# Fitting a nanobody to a PucR helix-turn-helix domain

Let us begin with the surface that the nanobody covered. It was mostly helical, with a hydrophobic patch on one side, a histidine and a glutamate nearby, and a run of tyrosine, leucine and phenylalanine on the other side. It belonged to a PucR C-terminal helix-turn-helix domain-containing protein from Eubacteriales.

The target sequence: MDKNLLHTGISFIENDLNISKTSSYLFLHRNTLIYRLEKIKEILGLDIKTFKDAFIFYISIKSYFISKP

The starting nanobody: QVQLQESGGGLEQAGDSLRLSCAASGLTSSISAAGWFRQAPGKEREFVAYINFIFDVTYYTNSVKGRFTISRDNAKNTVYLQMNSLKPEDTAVYYCARSSRWGPPAPEGHYDYWGQGTQVTVSS

Backbone model:
Amino acid sequence: MDKNLLHTGISFIENDLNISKTSSYLFLHRNTLIYRLEKIKEILGLDIKTFKDAFIFYISIKSYFISKP
Amino acid sequence: QVQLQESGGGLEQAGDSLRLSCAASGLTSSISAAGWFRQAPGKEREFVAYINFIFDVTYYTNSVKGRFTISRDNAKNTVYLQMNSLKPEDTAVYYCARSSRWGPPAPEGHYDYWGQGTQVTVSS
């Protein structure tokens, strides 16, 4: 998966699932952020606008990059 | 625990280039990102550039895109800001910062460690 999508997803979660705040802090138009969240859903089957999927995404991505050789 | 040392500031002419360096020492293993901020006289400190060490992504404020480049040398624990095509409007004290957060780049409150600042002055 594109590392920009991963960074976007983590940033969204670290900004409390707030679309307006996250797009502002990433210097993205709101529609670009929404598009990236939809791409995450298409690729991983996770809608990170919901808590359950955001939690799965957050733990999975952090575990992968922390454990990377 | 982390100490940041900036260097490379100075007086330049409009159109010139300058490279800032920010060396980190101490317990750096939890650091995930670095940023550069600047504060012009009488203005609030503003975001300039960001690099994320986990994802290798960069972000820039609009006024510096295409002119400034943030980079790092992992072996030296050093982050750079290459400033090309300098303008008088770039005159400011430049601060480097480091963060343990994985994103996002803009909020100053997300940065845990700050340098003392280095003056960059650009004359016409």

Every structure, and every verdict on whether binding rose, fell or held, came from computation rather than measurement. Numbering ran sequentially along each chain, not by an antibody scheme.

At the start, the binder's CDR2 set F55 against target L6, H7, I10, I61 and F65. In CDR3, the backbones of W102 and G103 hydrogen-bonded to target E14, while residues 104 to 107 lay along target Y25. This design was our first lead, and each mutant was built from and compared with the current lead.

## 1. Positions 55, 57 and 103

The mutant F55→Q/V57→N/G103→Y was expected to be a much weaker binder. It could not be placed reliably on the target, so we had only the old contacts to go on. Polar amides replaced F55 on the hydrophobic patch and V57 beside target K3, N4 and H7, while a large ring replaced the glycine at target E14. Any of these could have been responsible.

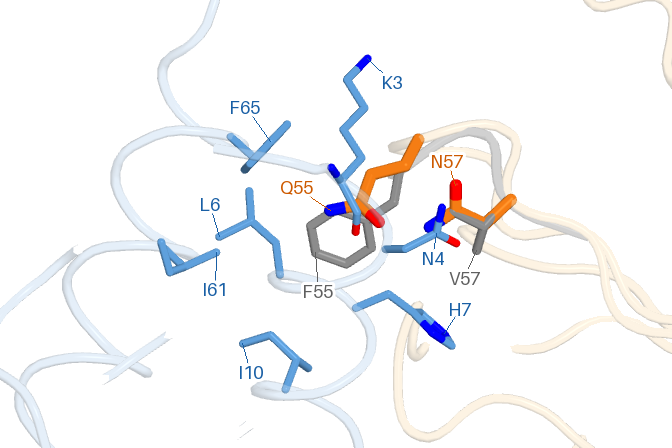
F55→Q/V57→N laid onto the earlier design's pose near target K3, H7, I10 and F65, with old side chains gray, new ones orange and target residues blue. Throughout, dashed lines are the polar contacts of just the one model drawn; the text follows the consensus of the predictions, so the two can differ.

## 2. Positions 52 and 104

With N52→S/P104→A, predicted binding was improved. In CDR3, P104 had rested against target S11, N15, Y25 and L26; alanine kept the Y25 contact and formed a backbone hydrogen bond to S11. Unlike proline, alanine has a backbone NH to donate, which may explain the gain. S52 only grazed target H7, and binder Y59 and W102 lost their hydrogen bonds to that histidine. Both replacements were carried forward.

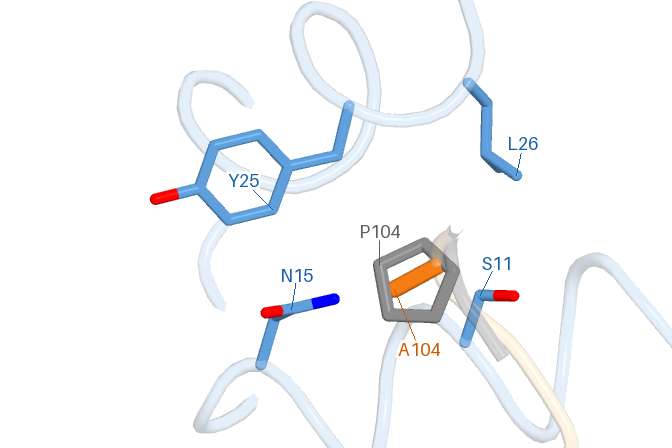
P104→A beside target S11, N15, Y25 and L26.

## 3. Positions 54, 55 and 101

I54→L/F55→L/R101→T was predicted to be severely damaging. Binder I54 had touched target F65, and R101 had leaned on target E14, but the mutant gave no dependable binding arrangement. Leucine kept position 55 hydrophobic, so perhaps the patch needed the broad face of a ring, although the accompanying replacements clouded that reading.

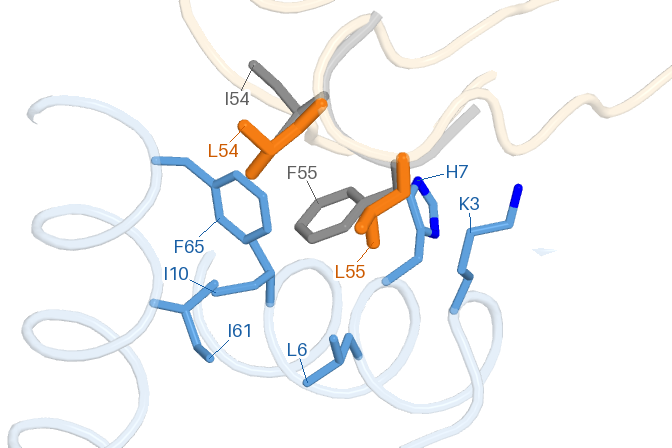
I54→L/F55→L near target L6, H7, I10, I61 and F65.

## 4. Positions 55 and 56

F55→Y/D56→E was expected to reduce affinity sharply. These CDR2 changes added just a hydroxyl and a methylene, yet left the binder's position uncertain. Since D56 had hardly reached target K3, the likelier cause was tyrosine, whose hydroxyl would be costly to bury among target L6, I10 and I61.

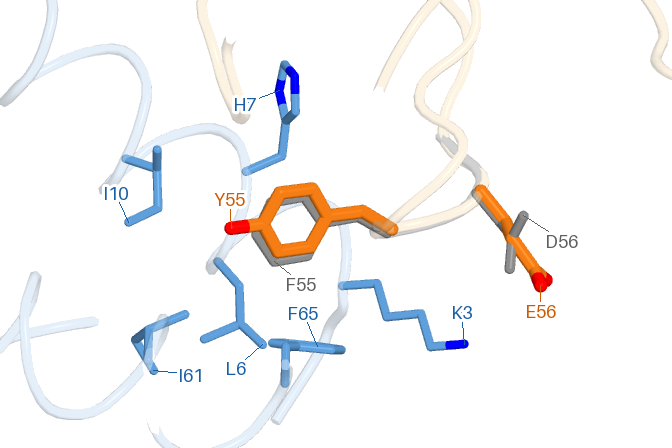
F55→Y/D56→E with target K3, L6, I10, I61 and F65.

## 5. Positions 54, 55 and 59

I54→V/F55→Y/Y59→A was a far poorer predicted binder. No trustworthy complex emerged. Besides putting a hydroxyl on the ring at 55, it trimmed I54, which had met target F65, and removed the Y59 ring from target H7 and L26. Lost nonpolar contact plausibly added to the cost.

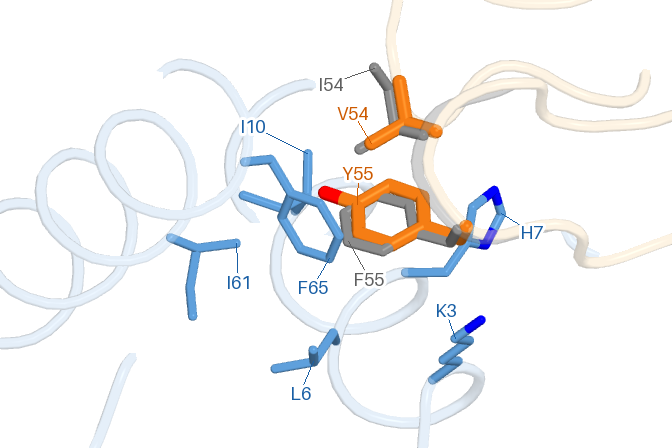
I54→V/F55→Y beside target H7, I10, I61 and F65.

## 6. Positions 54, 102 and 107

For I54→Y/W102→Y/P107→W, predicted binding was reduced. Y54 still met target F65, but CDR3 changed its footing. W102 had covered target K62, F65 and I66, whereas the smaller Y102 lay against H7, I10 and E14, keeping its backbone bond to E14. W107 scarcely reached target Y25, where proline had sat, and binder A104 lost its bond to target S11. Uncovering the tryptophan's site may have been part of the price.

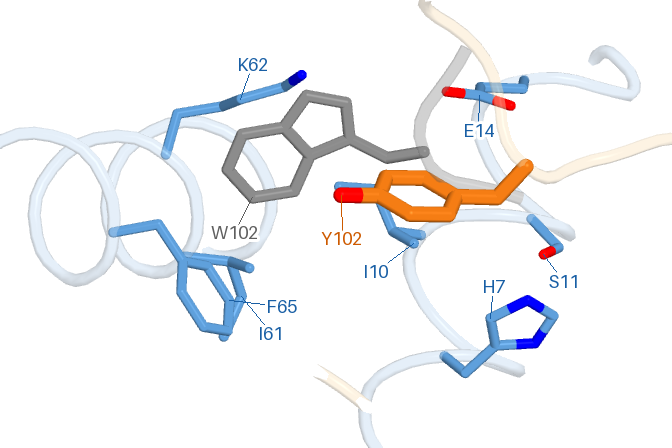
W102→Y among target H7, I10, E14, K62 and F65.

## 7. Positions 59 and 106

Y59→L/A106→R was expected to enhance affinity. L59 kept tyrosine's contact with target L26 but let go of H7. R106, like alanine, lay against target Y25 and F27, and it exchanged a backbone bond with Y25 for a hydrogen bond to the backbone of target S24. Elsewhere, binder D56 gained a salt bridge to target K3. The new polar contacts may have outweighed the lost packing, though neither replacement could be credited alone. This became the current lead.

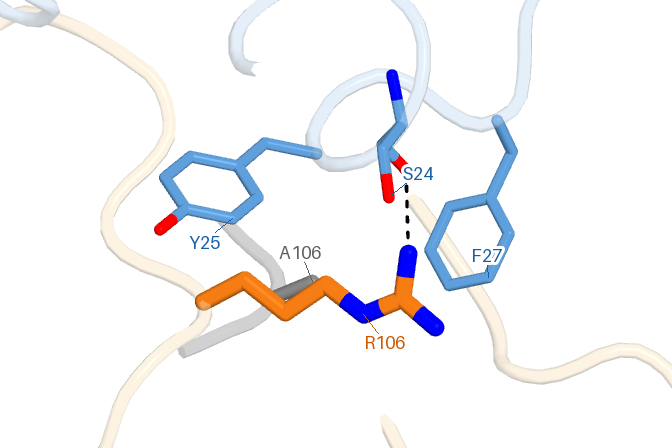
A106→R beside target S24, Y25 and F27.

## 8. Positions 59, 101 and 107

L59→F/R101→K/P107→M was expected to be a far weaker binder. F59 touched more of the target, reaching H7, L26 and F27, and M107 stayed on target Y25. However, K101 lost arginine's hydrogen bond to the backbone of target E14. The D56 salt bridge and the bond from A104 to target S11 also disappeared, and extra packing apparently could not make up for them.

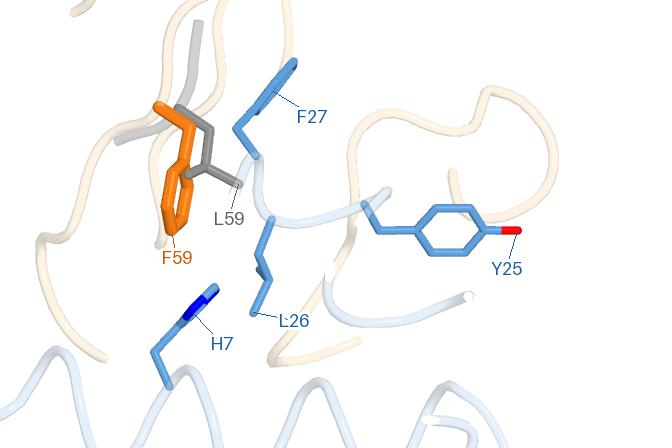
L59→F with target H7, Y25, L26 and F27.

## 9. Positions 59 and 104

L59→Y/A104→P, which restored two starting residues, was predicted to be highly damaging. Y59 regained contact with target H7. P104 touched target S11 and L26 but lacked alanine's backbone bond to S11, which fitted the idea that a free NH mattered here. The binder also lost the D56 salt bridge and the R101 bond to target E14, so proline need not have been the whole story.

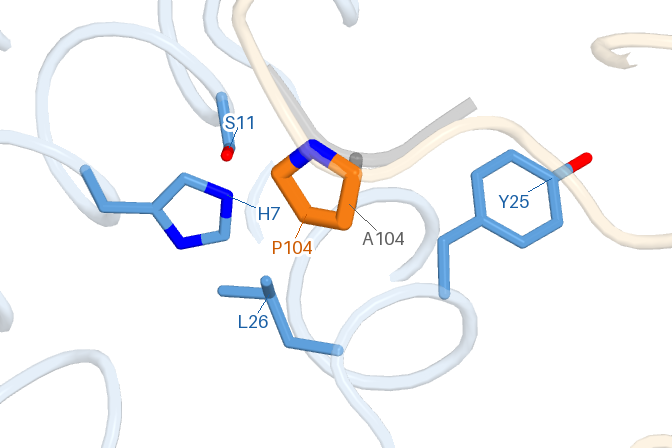
A104→P near target H7, S11, Y25 and L26.

## 10. Positions 55, 103 and 106

With F55→P/G103→N/R106→Q, predicted binding was greatly reduced. The mutant found no well-defined place on the target. Proline removed the ring from the hydrophobic patch and constrained the backbone, asparagine replaced the flexible glycine at target E14, and glutamine shortened the side chain that had reached target S24. Their effects could not be separated.

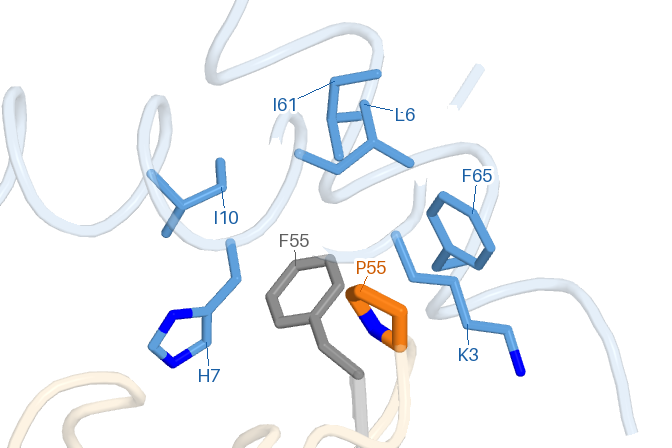
F55→P beside target L6, H7, I10, I61 and F65.

## 11. Positions 56 and 103

D56→N/G103→I was a much poorer predicted binder. Neutral N56 gave up the salt bridge to target K3. Where glycine had bonded to target E14, I103 contacted H7, I10, S11 and Y25, with its backbone bond now going to Y25. Notice that binder F55 lost target I10 and I61: the branched side chain may have won its contacts by unseating CDR2.

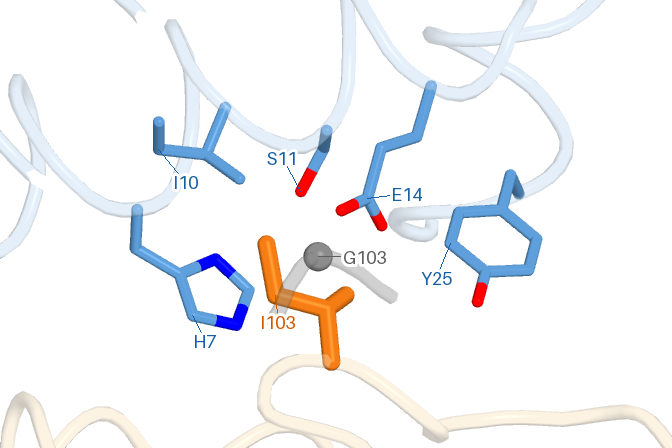
G103→I among target H7, I10, S11, E14 and Y25.

## 12. Positions 52, 54 and 104

S52→T/I54→T/A104→V was expected to reduce affinity greatly. The threonines behaved much like their predecessors, with T52 skimming target H7 and T54 touching target F65. V104, however, shifted toward target I10 and hydrogen-bonded to E14 instead of S11, while binder R101 and W102 lost their own bonds to E14. Valine's extra bulk may have pushed CDR3 out of register.

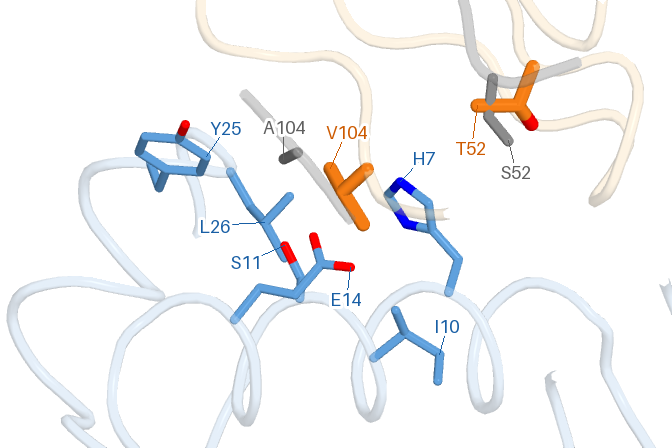
S52→T/A104→V with target H7, I10, S11, E14 and L26.

## 13. Positions 52 and 107

S52→N/P107→L was predicted to be strongly damaging. The local contacts did not explain this, since N52 sat more fully against target H7 and L107 still met target Y25. Farther away, binder F55 lost target I10 and I61, and D56 lost its salt bridge. Possibly proline's rigidity had been supporting the overall fit.

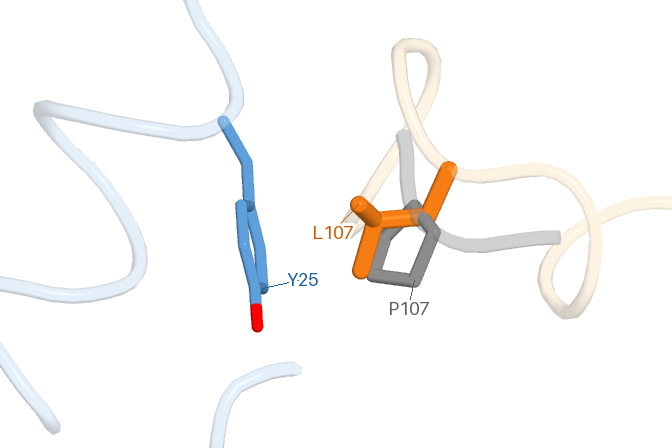
P107→L next to target Y25.

## 14. Positions 52, 99 and 110

S52→N/S99→T/H110→D was expected to be a stronger binder. N52 again settled against target H7. In CDR3, position 99 had no lasting target contact before or after, and D110 gave up histidine's contact with target Y25. Binder A104 gained Y25 and a backbone bond to target N15, while R106 let go of target S24 and F27. The benefit may therefore have come indirectly, through loop shape. All three replacements entered the current lead, and the presence of N52 here pointed to P107→L as the previous mutant's likelier problem.

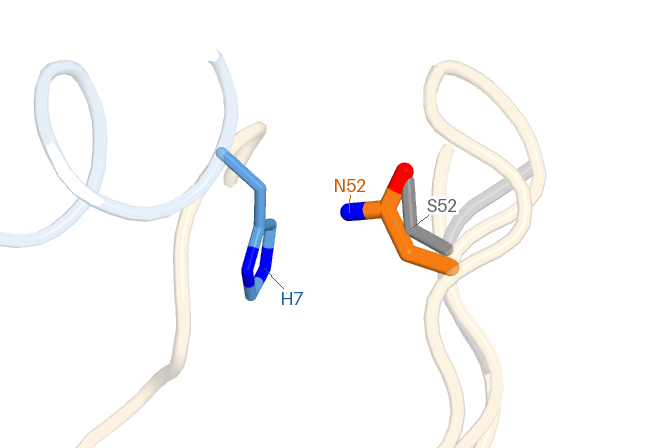
S52→N next to target H7.

## 15. Positions 50, 54 and 103

For Y50→F/I54→F/G103→N, predicted binding was steeply reduced. Without its hydroxyl, position 50 lost a hydrogen bond to target H7 and nearly all contact with it. F54 spread onto target I66 as well as F65, and N103 kept the backbone bond to target E14 while adding a bond to N15. Yet binder W102 left target F65, and the D56 salt bridge and the R101 bond to E14 broke. The larger side chains may have displaced more valuable interactions.

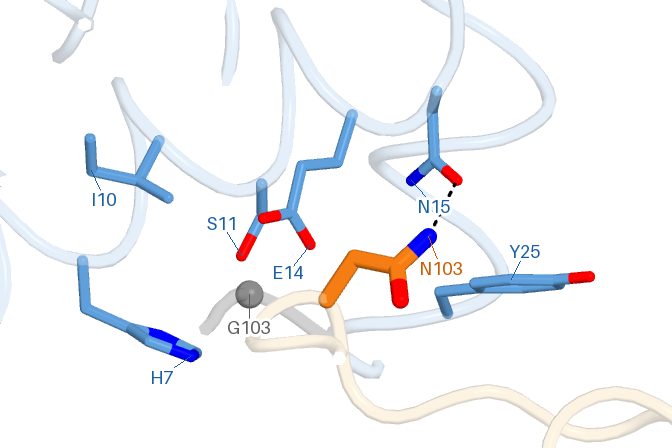
G103→N among target S11, E14, N15 and Y25.

## 16. Positions 56 and 57

D56→R/V57→E was expected to be a weaker binder. R56 put a positive charge beside target K3, where aspartate had formed a salt bridge. E57 kept valine's contacts with target N4 and H7 and added a hydrogen bond to N4, but brought a negative charge close to target D2. Binder R106 also ended up near target K21. Repulsion between like charges was the natural reading.

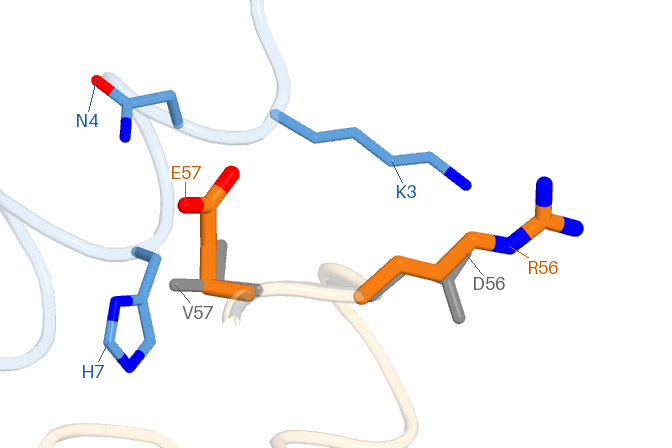
D56→R/V57→E beside target K3, N4 and H7.

## What the target asked of a binder

The best design was mutant 14, a far better predicted binder than the start, with a confidently modelled interface. It carried Y59→L/S99→T/P104→A/A106→R/H110→D, position 52 having returned to asparagine.

Its sequence: QVQLQESGGGLEQAGDSLRLSCAASGLTSSISAAGWFRQAPGKEREFVAYINFIFDVTLYTNSVKGRFTISRDNAKNTVYLQMNSLKPEDTAVYYCARTSRWGAPRPEGDYDYWGQGTQVTVSS

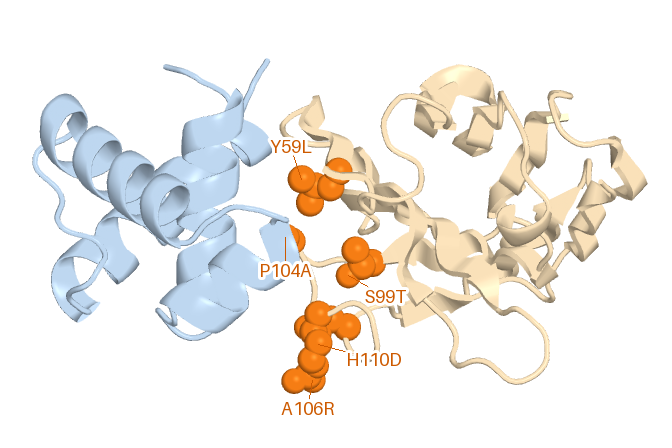
The whole final complex, with the target pale blue, the binder pale orange and side chains that differ from the start as orange spheres.

So what should we take away? Replacements always came in groups, so lessons about single positions remained inferences. In CDR2, the predictions favored phenylalanine at 55 on the hydrophobic patch, tyrosine at 50 to hydrogen-bond with target H7, aspartate at 56 opposite target K3, and leucine at 59 against target L26.

In CDR3, they favored R101, W102 and G103 gathered around target E14, with the arginine forming a salt bridge and the tryptophan covering target K62, F65 and I66. They also favored a small residue with a free backbone NH at 104, near target S11 and N15, and R106 and P107 against target Y25.

The things to avoid, by these predictions, were polar or non-aromatic side chains at 55, added bulk at 103 or 104, loss of the proline at 107, and like charges facing target D2 and K3. Above all, the predictions favored keeping both loops seated together over adding contacts at any one position.